# A nanobody against a Sporomusa response regulatory protein

The target is a response regulatory domain-containing protein from Sporomusa, possibly just one domain of it: MNILLVDDDAGSLLGMKFAIEMMGYTCDDCLSPLEAIEKYFPERHDVAVIDYQMPGLNGFEVLQKMRIKNPALKAIIISGCINIKAETEGQPYILLKKPLGDDFFQALKEIEISSMQAGTTLRENVE

The starting nanobody, numbered sequentially like the target, is: QVQLVESGGGLVQAGDSLRLACAASGITSSSYTMGWFRQAPGKEREYIARINGAFGFTYYADSVKGRYTISRDNAKNTAYLQMNSLKPEDTANYYCAAQVYYTNGYRVSDWDYWGQGTQVTVSS

Predicted complex (target, then binder):
Amino acid sequence: MNILLVDDDAGSLLGMKFAIEMMGYTCDDCLSPLEAIEKYFPERHDVAVIDYQMPGLNGFEVLQKMRIKNPALKAIIISGCINIKAETEGQPYILLKKPLGDDFFQALKEIEISSMQAGTTLRENVE
Amino acid sequence: QVQLVESGGGLVQAGDSLRLACAASGITSSSYTMGWFRQAPGKEREYIARINGAFGFTYYADSVKGRYTISRDNAKNTAYLQMNSLKPEDTANYYCAAQVYYTNGYRVSDWDYWGQGTQVTVSS
């Protein structure tokens, strides 16, 4: 499973990428909303993991832009805020609260399992 | 504001089936997780099943796996628990719960909202 990770905080991005890779997934990381939108590639990226609070575009706005390329993109939105205003325009997502723990690992595993049950082709690790 | 209302409980015989429903209101997104717990007299509340509204992830406790099926109608904001091959030991008060932030959901404290419960009694 290949994950596109988006977070404007370099330290947080590095920590999350390490955790994703230790779970056995491949991970492409982005430091900005614009980089993420440009680099997102439906045939490569199975899941997006997007921090909510970013300059310019928030995590839901980034997800909306990515879903222009793939309306069925599965996504996890990560927030440290307790009073996040969820976008309600019919866009499904998993909402995780910071700090990340076992729930992050479980969410990714369940997305992988769900893709296998729905008959979606799993990507093999490329390295 | 957030309300969960269970329905479909009752008295049935061992081997029967029963379908519970939990209607949610006051939550503006369909991406939250709904779950079921049960509590038999003199016992702690037992986690049974959950379904995520975003991608339909399901989990079942070992005690009910293969006999219970959880499903969800996002348009109605309603979760269902189909209970088959009921046993007297399934007798309990059944509670619906909801969580906005995704968690493993094993603990009662992981759930933000609760219904009042619906009684299921299985006679031999």
């Amino acid at each position: 499973m290949n994950i596109l990770l988006v977070d404007d905080d370099a330290g947080s991005l590095l920590g999350m990428k390490f955790a994703i890779e230790m779970m056995g997934y491949t991970c492409d990381d982005c430091l900005s909303p614009l980089e993420a939108i440009e680099k997102y590639f439906p045939e490569r990226h199975d899941v997006a993991v997007i921090d909510y609070q970013m300059p310019g575009l928030n995590g839901f706005e980034v997800l909306q832009k990515m879903r222009i390329k793939n309306p069925a993109l599965k996504a996890i939105i990560i927030s440290g805020c307790i009073n996040i205003k969820a976008e309600t325009e019919g866009q499904p997502y998993i909402l995780l609260k910071k700090p990340l723990g076992d729930d992050f690992f479980q969410a990714l595993k369940e997305i992988e399992i769900s893709s296998m049950q729905a008959g979606t082709t799993l990507r093999e690790n490329v390295e | 504001q957030v309300q969960l209302v269970e329905s479909g409980g009752g008295l049935v015989q061992a081997g029967d089936s029963l379908r519970l429903a939990c209607a949610a209101s006051g939550i503006t997104s369909s991406s939250y997780t709904m779950g079921w717990f049960r509590q038999a007299p003199g016992k702690e509340r037992e986690y049974i099943a959950r379904i995520n509204g975003a991608f339909g992830f399901t989990y079942y406790a070992d005690s009910v796996k293969g006999r219970y099926t959880i499903s969800r109608d996002n348009a109605k904001n309603t979760a269902y628990l189909q209970m088959n091959s009921l046993k007297p030991e399934d007798t309990a008060n059944y509670y619906c719960a909801a969580q906005v932030y995704y968690t493993n959901g094993y603990r009662v404290s992981d759930w933000d909202y609760w219904g009042q419960g619906t009684q299921v009694t299985v006679s031999s």

Nothing here is measured; all structures and effects on binding are computed predictions.

## The CDR loops and the target's 93–97 strand

What do F57S, V100N and Y101F do together? The binder's Phe57 rests on target Ile94, Glu110, Ile111 and Ser114, Val100 grazes target Leu95, and Tyr101 covers target residues 95–97 while hydrogen-bonding to the Cys81 backbone. Predicted binding is much weaker, with no reliable pose. Making two nonpolar side chains polar may be responsible, though no substitution is isolated.

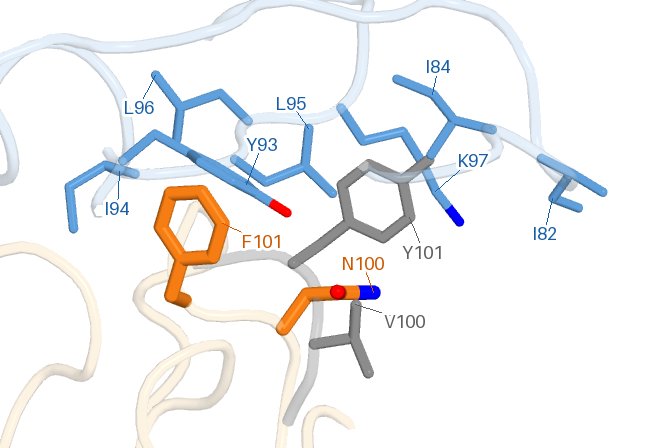
Y101F and V100N overlaid on the baseline pose near target Leu95 and Lys97, with old side chains gray, new ones orange and target residues blue. The close-ups each come from a single predicted structure, whose polar contacts are dashed; the description keeps to bonds found in a majority of the models.

How about S31G, A54D and Y102T? Ser31 hydrogen-bonds to the target's Tyr93 backbone, and Ala54 touches its Pro92 and Tyr93. The binder's Tyr102 spans target Ile94, Leu96, Gln106, Ala107 and Glu110, hydrogen-bonding to Glu110 and, backbone to backbone, to Leu95. The calculation strongly disfavors this candidate and cannot place it convincingly. Threonine probably cannot fill the tyrosine's space.

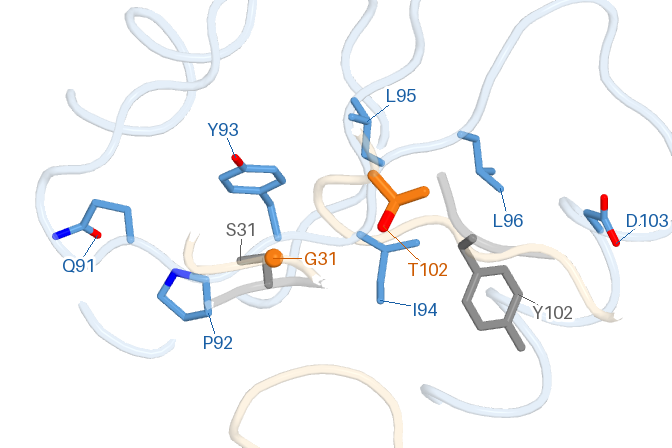
Y102T and S31G overlaid on the baseline pose near target Tyr93 and Leu96.

Can S29R and Y101D replace Ser29's hydrogen bond to target Tyr93 and Tyr101's packing? Predicted affinity falls sharply, and the pose becomes uncertain. One plausible cause is the cost of burying aspartate's charge beside the target's leucines.

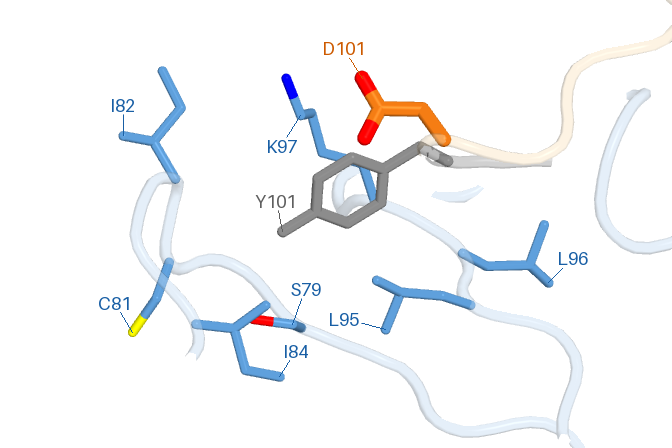
Y101D overlaid on the baseline pose near target Leu95, Leu96 and Lys97.

What follows from F57T, Q99M and N104S? Phe57 lies against the target's helix around Glu110, Gln99 has no steady contact, and Asn104's backbone bonds to target Asp103. Predicted binding is about unchanged. Ser104 keeps that bond, while Thr57 hydrogen-bonds to target Glu110. The pose shifts and the binder's Arg50 loses its salt bridge to Glu110, so these gains and losses may cancel.

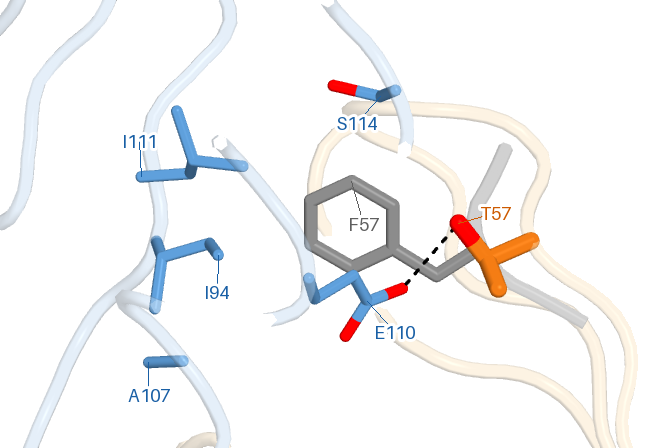
F57T beside target Ile94, Glu110 and Ile111.

Is there room for S31Q, R50F and Y102W? They replace Ser31 at target Tyr93, Arg50 paired with target Glu110, and Tyr102 between the target's strand and helix. The predicted effect is strongly negative, leaving no trustworthy pose. Since the previous candidate tolerates losing the salt bridge, added bulk is a likelier cause.

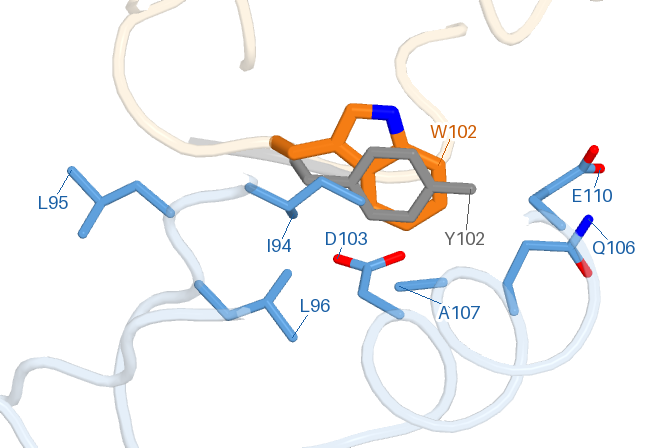
Y102W among target Leu96, Gln106 and Glu110.

What about T28H, S31R and F57P? Thr28 has no lasting contact, Ser31 meets target Tyr93, and Phe57 meets the target helix. The modelled interaction gets far weaker, and its geometry is unresolved. Proline might distort CDR2, or arginine might fit poorly at 31.

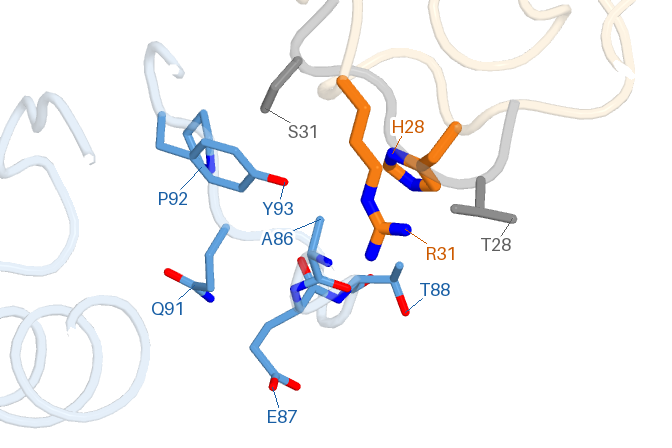
S31R and T28H overlaid on the baseline pose near target Thr88 and Tyr93.

How do F57H, Y102H and N104R fare? The original residues all touch the target helix, from Asp103 to Ser114. Predicted binding is much weaker, with no dependable pose. Histidine is smaller and more polar than either ring it replaces, which may spoil the packing.

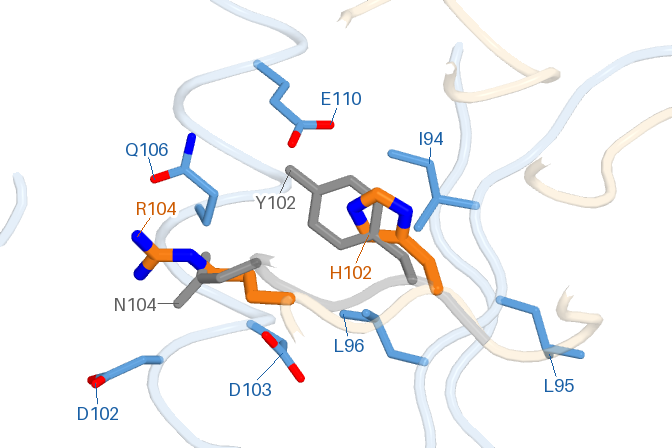
Y102H and N104R near target Asp103, Gln106 and Glu110.

Can F57I and Y101V stand in for the rings at target Ile111 and Leu95? Predicted affinity holds about level. Ile57 keeps most of the packing, and Val101 loses the bond to target Cys81 but reaches Ile82. Neither position appears to require an aromatic ring.

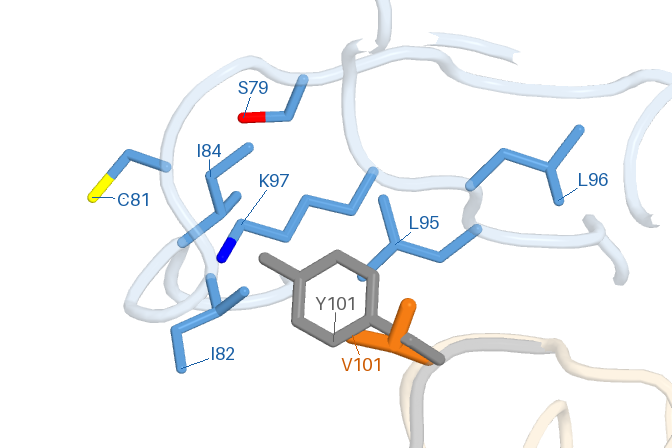
Y101V beside target Ile82, Leu95 and Lys97.

## CDR2 between target Lys74 and Glu110

What happens with R50K, F55K and F57Y? Arg50 and Phe57 contact target Glu110, while Phe55 sits against target Lys74, Pro92, Tyr93 and Ile94. This candidate is heavily disfavored by the calculation, which finds no credible pose. Lysine at 55 is a suspect, bringing positive charge to a largely nonpolar patch beside the target's own lysine.

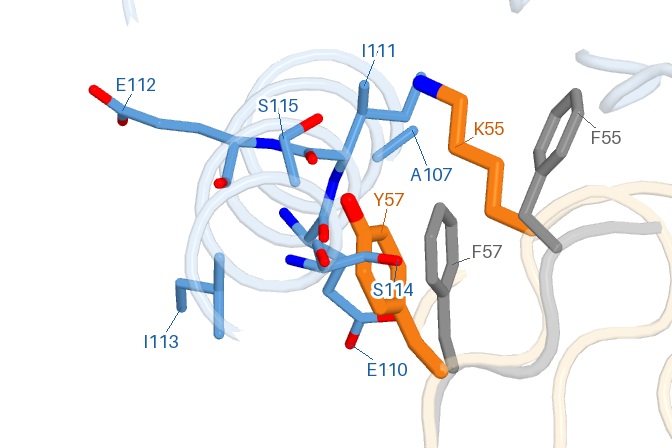
F55K and F57Y overlaid on the baseline pose, with target Glu110, Ile111 and Ser114.

Do S31N, F55Y and V100L change the picture? Ser31 bonds to target Tyr93, Phe55 occupies the neighboring patch, and Val100 only brushes target Leu95. The predicted effect is roughly neutral. Tyr55 hydrogen-bonds to the target's Ala75 and Pro92 backbones, and Leu100 leans on its Leu95. CDR1 loses its hydrogen bonds to target Tyr93, perhaps offsetting those gains.

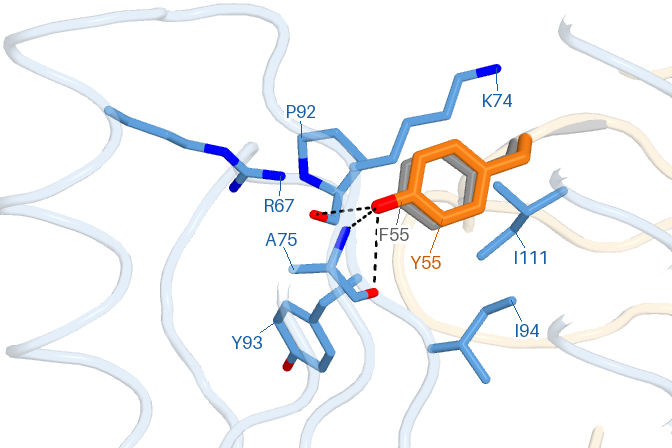
F55Y near target Lys74, Ala75 and Pro92.

And T28I with F57Y, where Thr28 lacks a steady partner and Phe57 reaches from target Ile94 to Ser114? Predicted binding stays much the same. Ile28 also finds no partner, and Tyr57 meets target Glu110 and Ile113 in a shifted pose. F57Y therefore seems unlikely to explain the R50K, F55K and F57Y result alone.

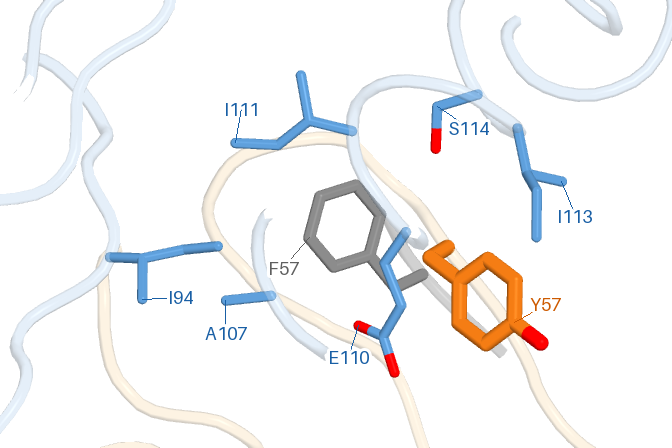
F57Y beside target Glu110 and Ile113.

What if S31N, F55Y and F57I are combined, altering the contacts at target Tyr93, Lys74 and the helix? The modelled interaction is about as strong as before. The pose shifts, Tyr55 bonds to the target's Ala75 backbone, and the binder's Tyr59 bonds to target Gln106 and Glu110. The contacts do not explain why these additions bring no advantage.

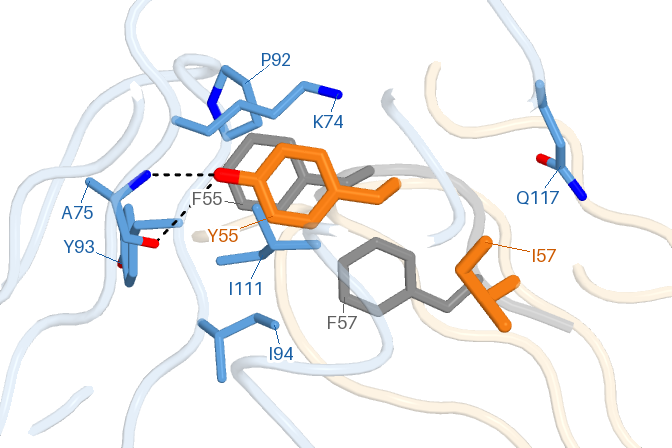
F55Y and F57I with target Lys74, Ala75 and Ile111.

How do F55W and F57L treat the two phenylalanines flanking target Ile94? Predicted affinity hardly moves. Trp55 keeps the old contacts and adds target Ile111, while Leu57 retains only Glu110. Growth at one position may balance shrinkage at the other.

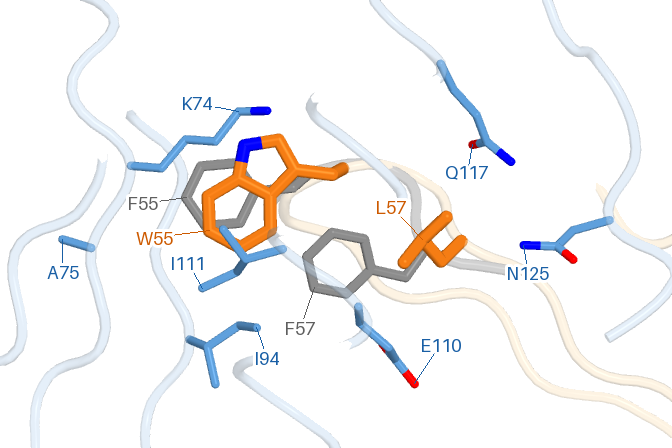
F55W and F57L near target Ile94, Glu110 and Ile111.

What comes of F55Y with V100M, replacing Phe55 beside target Pro92 and Val100 at the edge of target Leu95? Predicted binding is stronger, and this candidate becomes the baseline. Tyr55 preserves the ring's packing and bonds to the target's Ala75 and Pro92 backbones, while Met100 only skims Leu95. The hydroxyl plausibly helps, but earlier Tyr55 candidates are neutral, so the credit stays with the pair.

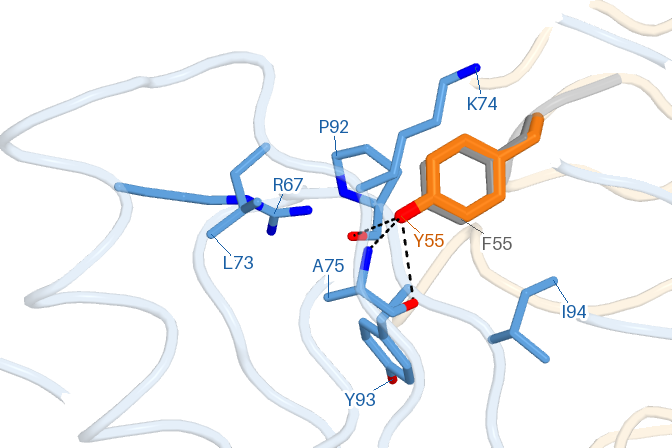
F55Y beside target Lys74, Ala75 and Pro92.

## Position 101 and the surrounding loops

Does the baseline accept N52Q and Y101R? Asn52 lightly touches target Ile94, and Tyr101 covers target residues 95–97. Predicted affinity falls steeply, and no pose is convincing. As with aspartate, charge at 101 probably suits this nonpolar surface poorly, and arginine also faces target Lys97.

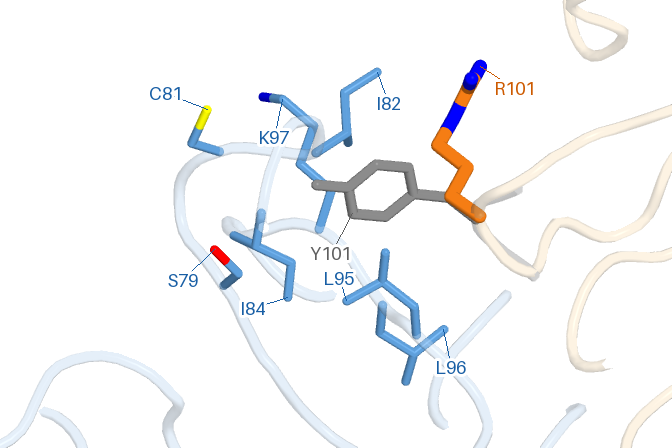
Y101R near target Ile82, Leu95 and Lys97.

What do S29G, T58P and Y101F bring? Ser29 bonds to target Tyr93, Thr58 has no steady contact, and Tyr101 bonds to the target's Cys81 backbone. The predicted effect is positive, and all three carry forward. Phe101 gives up that bond and adds packing against target Ile82. Gly29 and Pro58 make no steady contact but may reshape their loops: the binder's Phe57 gains a backbone bond to target Glu110, while Arg50's salt bridge disappears.

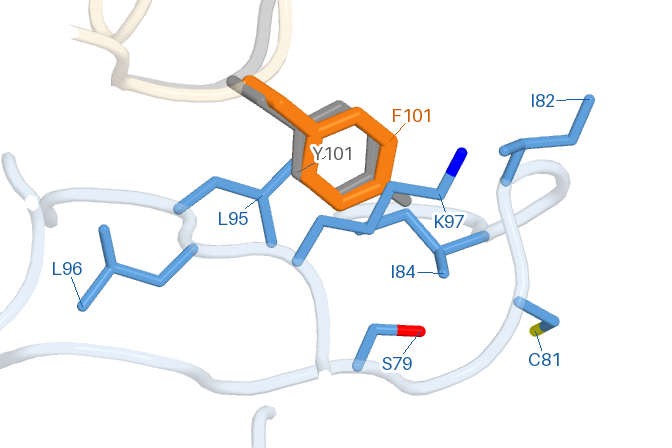
Y101F among target Cys81, Ile82 and Leu95.

Where do S31F, F57I and N104S lead? Ser31 bonds to target Tyr93, Phe57 contacts target Glu110 and Ile113, and Asn104's backbone bonds to target Asp103. The modelled interaction gets stronger, making this the new baseline. Phe31 nestles against target Ala86, Tyr93 and Leu95, Ile57 adds target Ser114, and Ser104 bonds further to target Asp103. F57I and N104S each appear in neutral candidates, so Phe31's nonpolar packing is an appealing but unproven explanation.

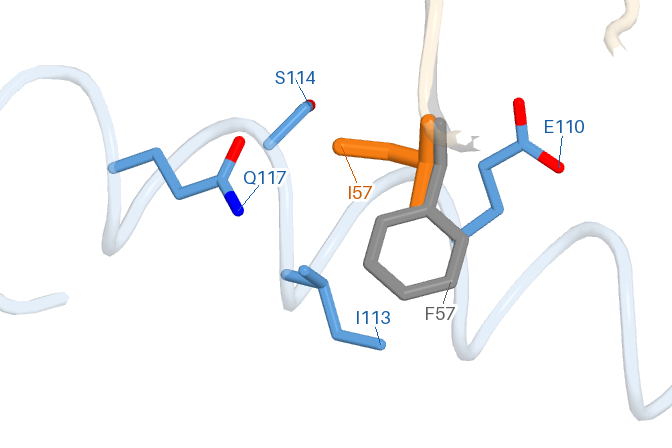
F57I beside target Glu110, Ile113 and Ser114.

What is the effect of T28L, Y59A and F101M? Thr28 grazes target Thr88, Tyr59 bonds to and rests on target Gln106, and Phe101 covers target Ile82, Ile84 and residues 95–97. Predicted binding is far weaker. Leu28 settles against Thr88 and Arg50's salt bridge returns, but Ala59 abandons Gln106 and Met101 loses both isoleucines. Those losses probably dominate.

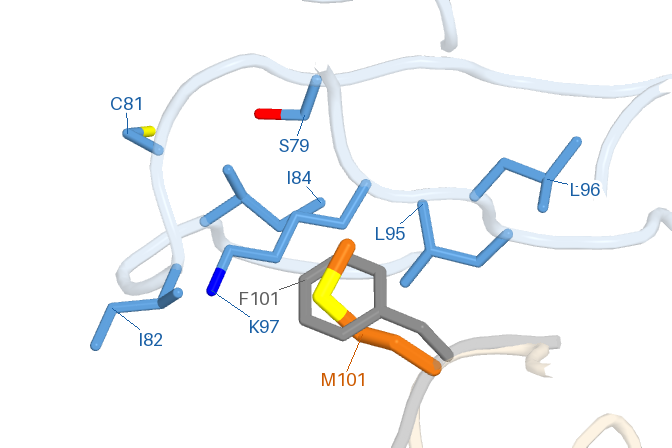
F101M near target Ile82, Ile84 and Leu95.

## What the target wants

The best design carries S29G, S31F, F55Y, F57I, T58P, V100M, Y101F and N104S. It has a confidently modelled interface and much stronger predicted binding than the start.

Its sequence is: QVQLVESGGGLVQAGDSLRLACAASGITGSFYTMGWFRQAPGKEREYIARINGAYGIPYYADSVKGRYTISRDNAKNTAYLQMNSLKPEDTANYYCAAQMFYTSGYRVSDWDYWGQGTQVTVSS

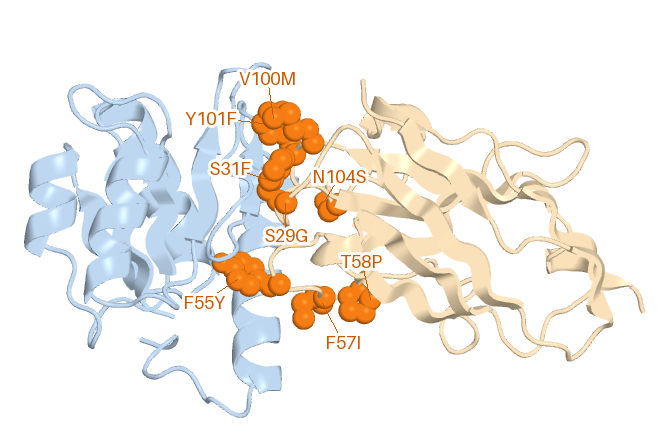
The final complex, with the target pale blue, the binder pale orange and side chains that differ from the start as orange spheres.

The predictions favor nonpolar cover over the target's Ile82, Ile84 and Leu95, supplied by the binder's Phe31, Met100 and Phe101. They favor keeping Tyr102 between strand and helix, since every candidate replacing it fares much worse, though always with other substitutions.

Binder position 55 suits an aromatic ring, with tyrosine also reaching the target's backbone. Position 57 is more permissive, and isoleucine fits there. Along the target helix, the favored design uses Tyr59 and Ser104 to hydrogen-bond to Gln106 and Asp103.

The calculations argue against charge at binder positions 55 and 101, and against trimming Tyr59 and Phe101 together. The Arg50 salt bridge looks dispensable, although both candidates replacing that arginine are disfavored. Because substitutions always come in groups, each of these preferences remains an inference.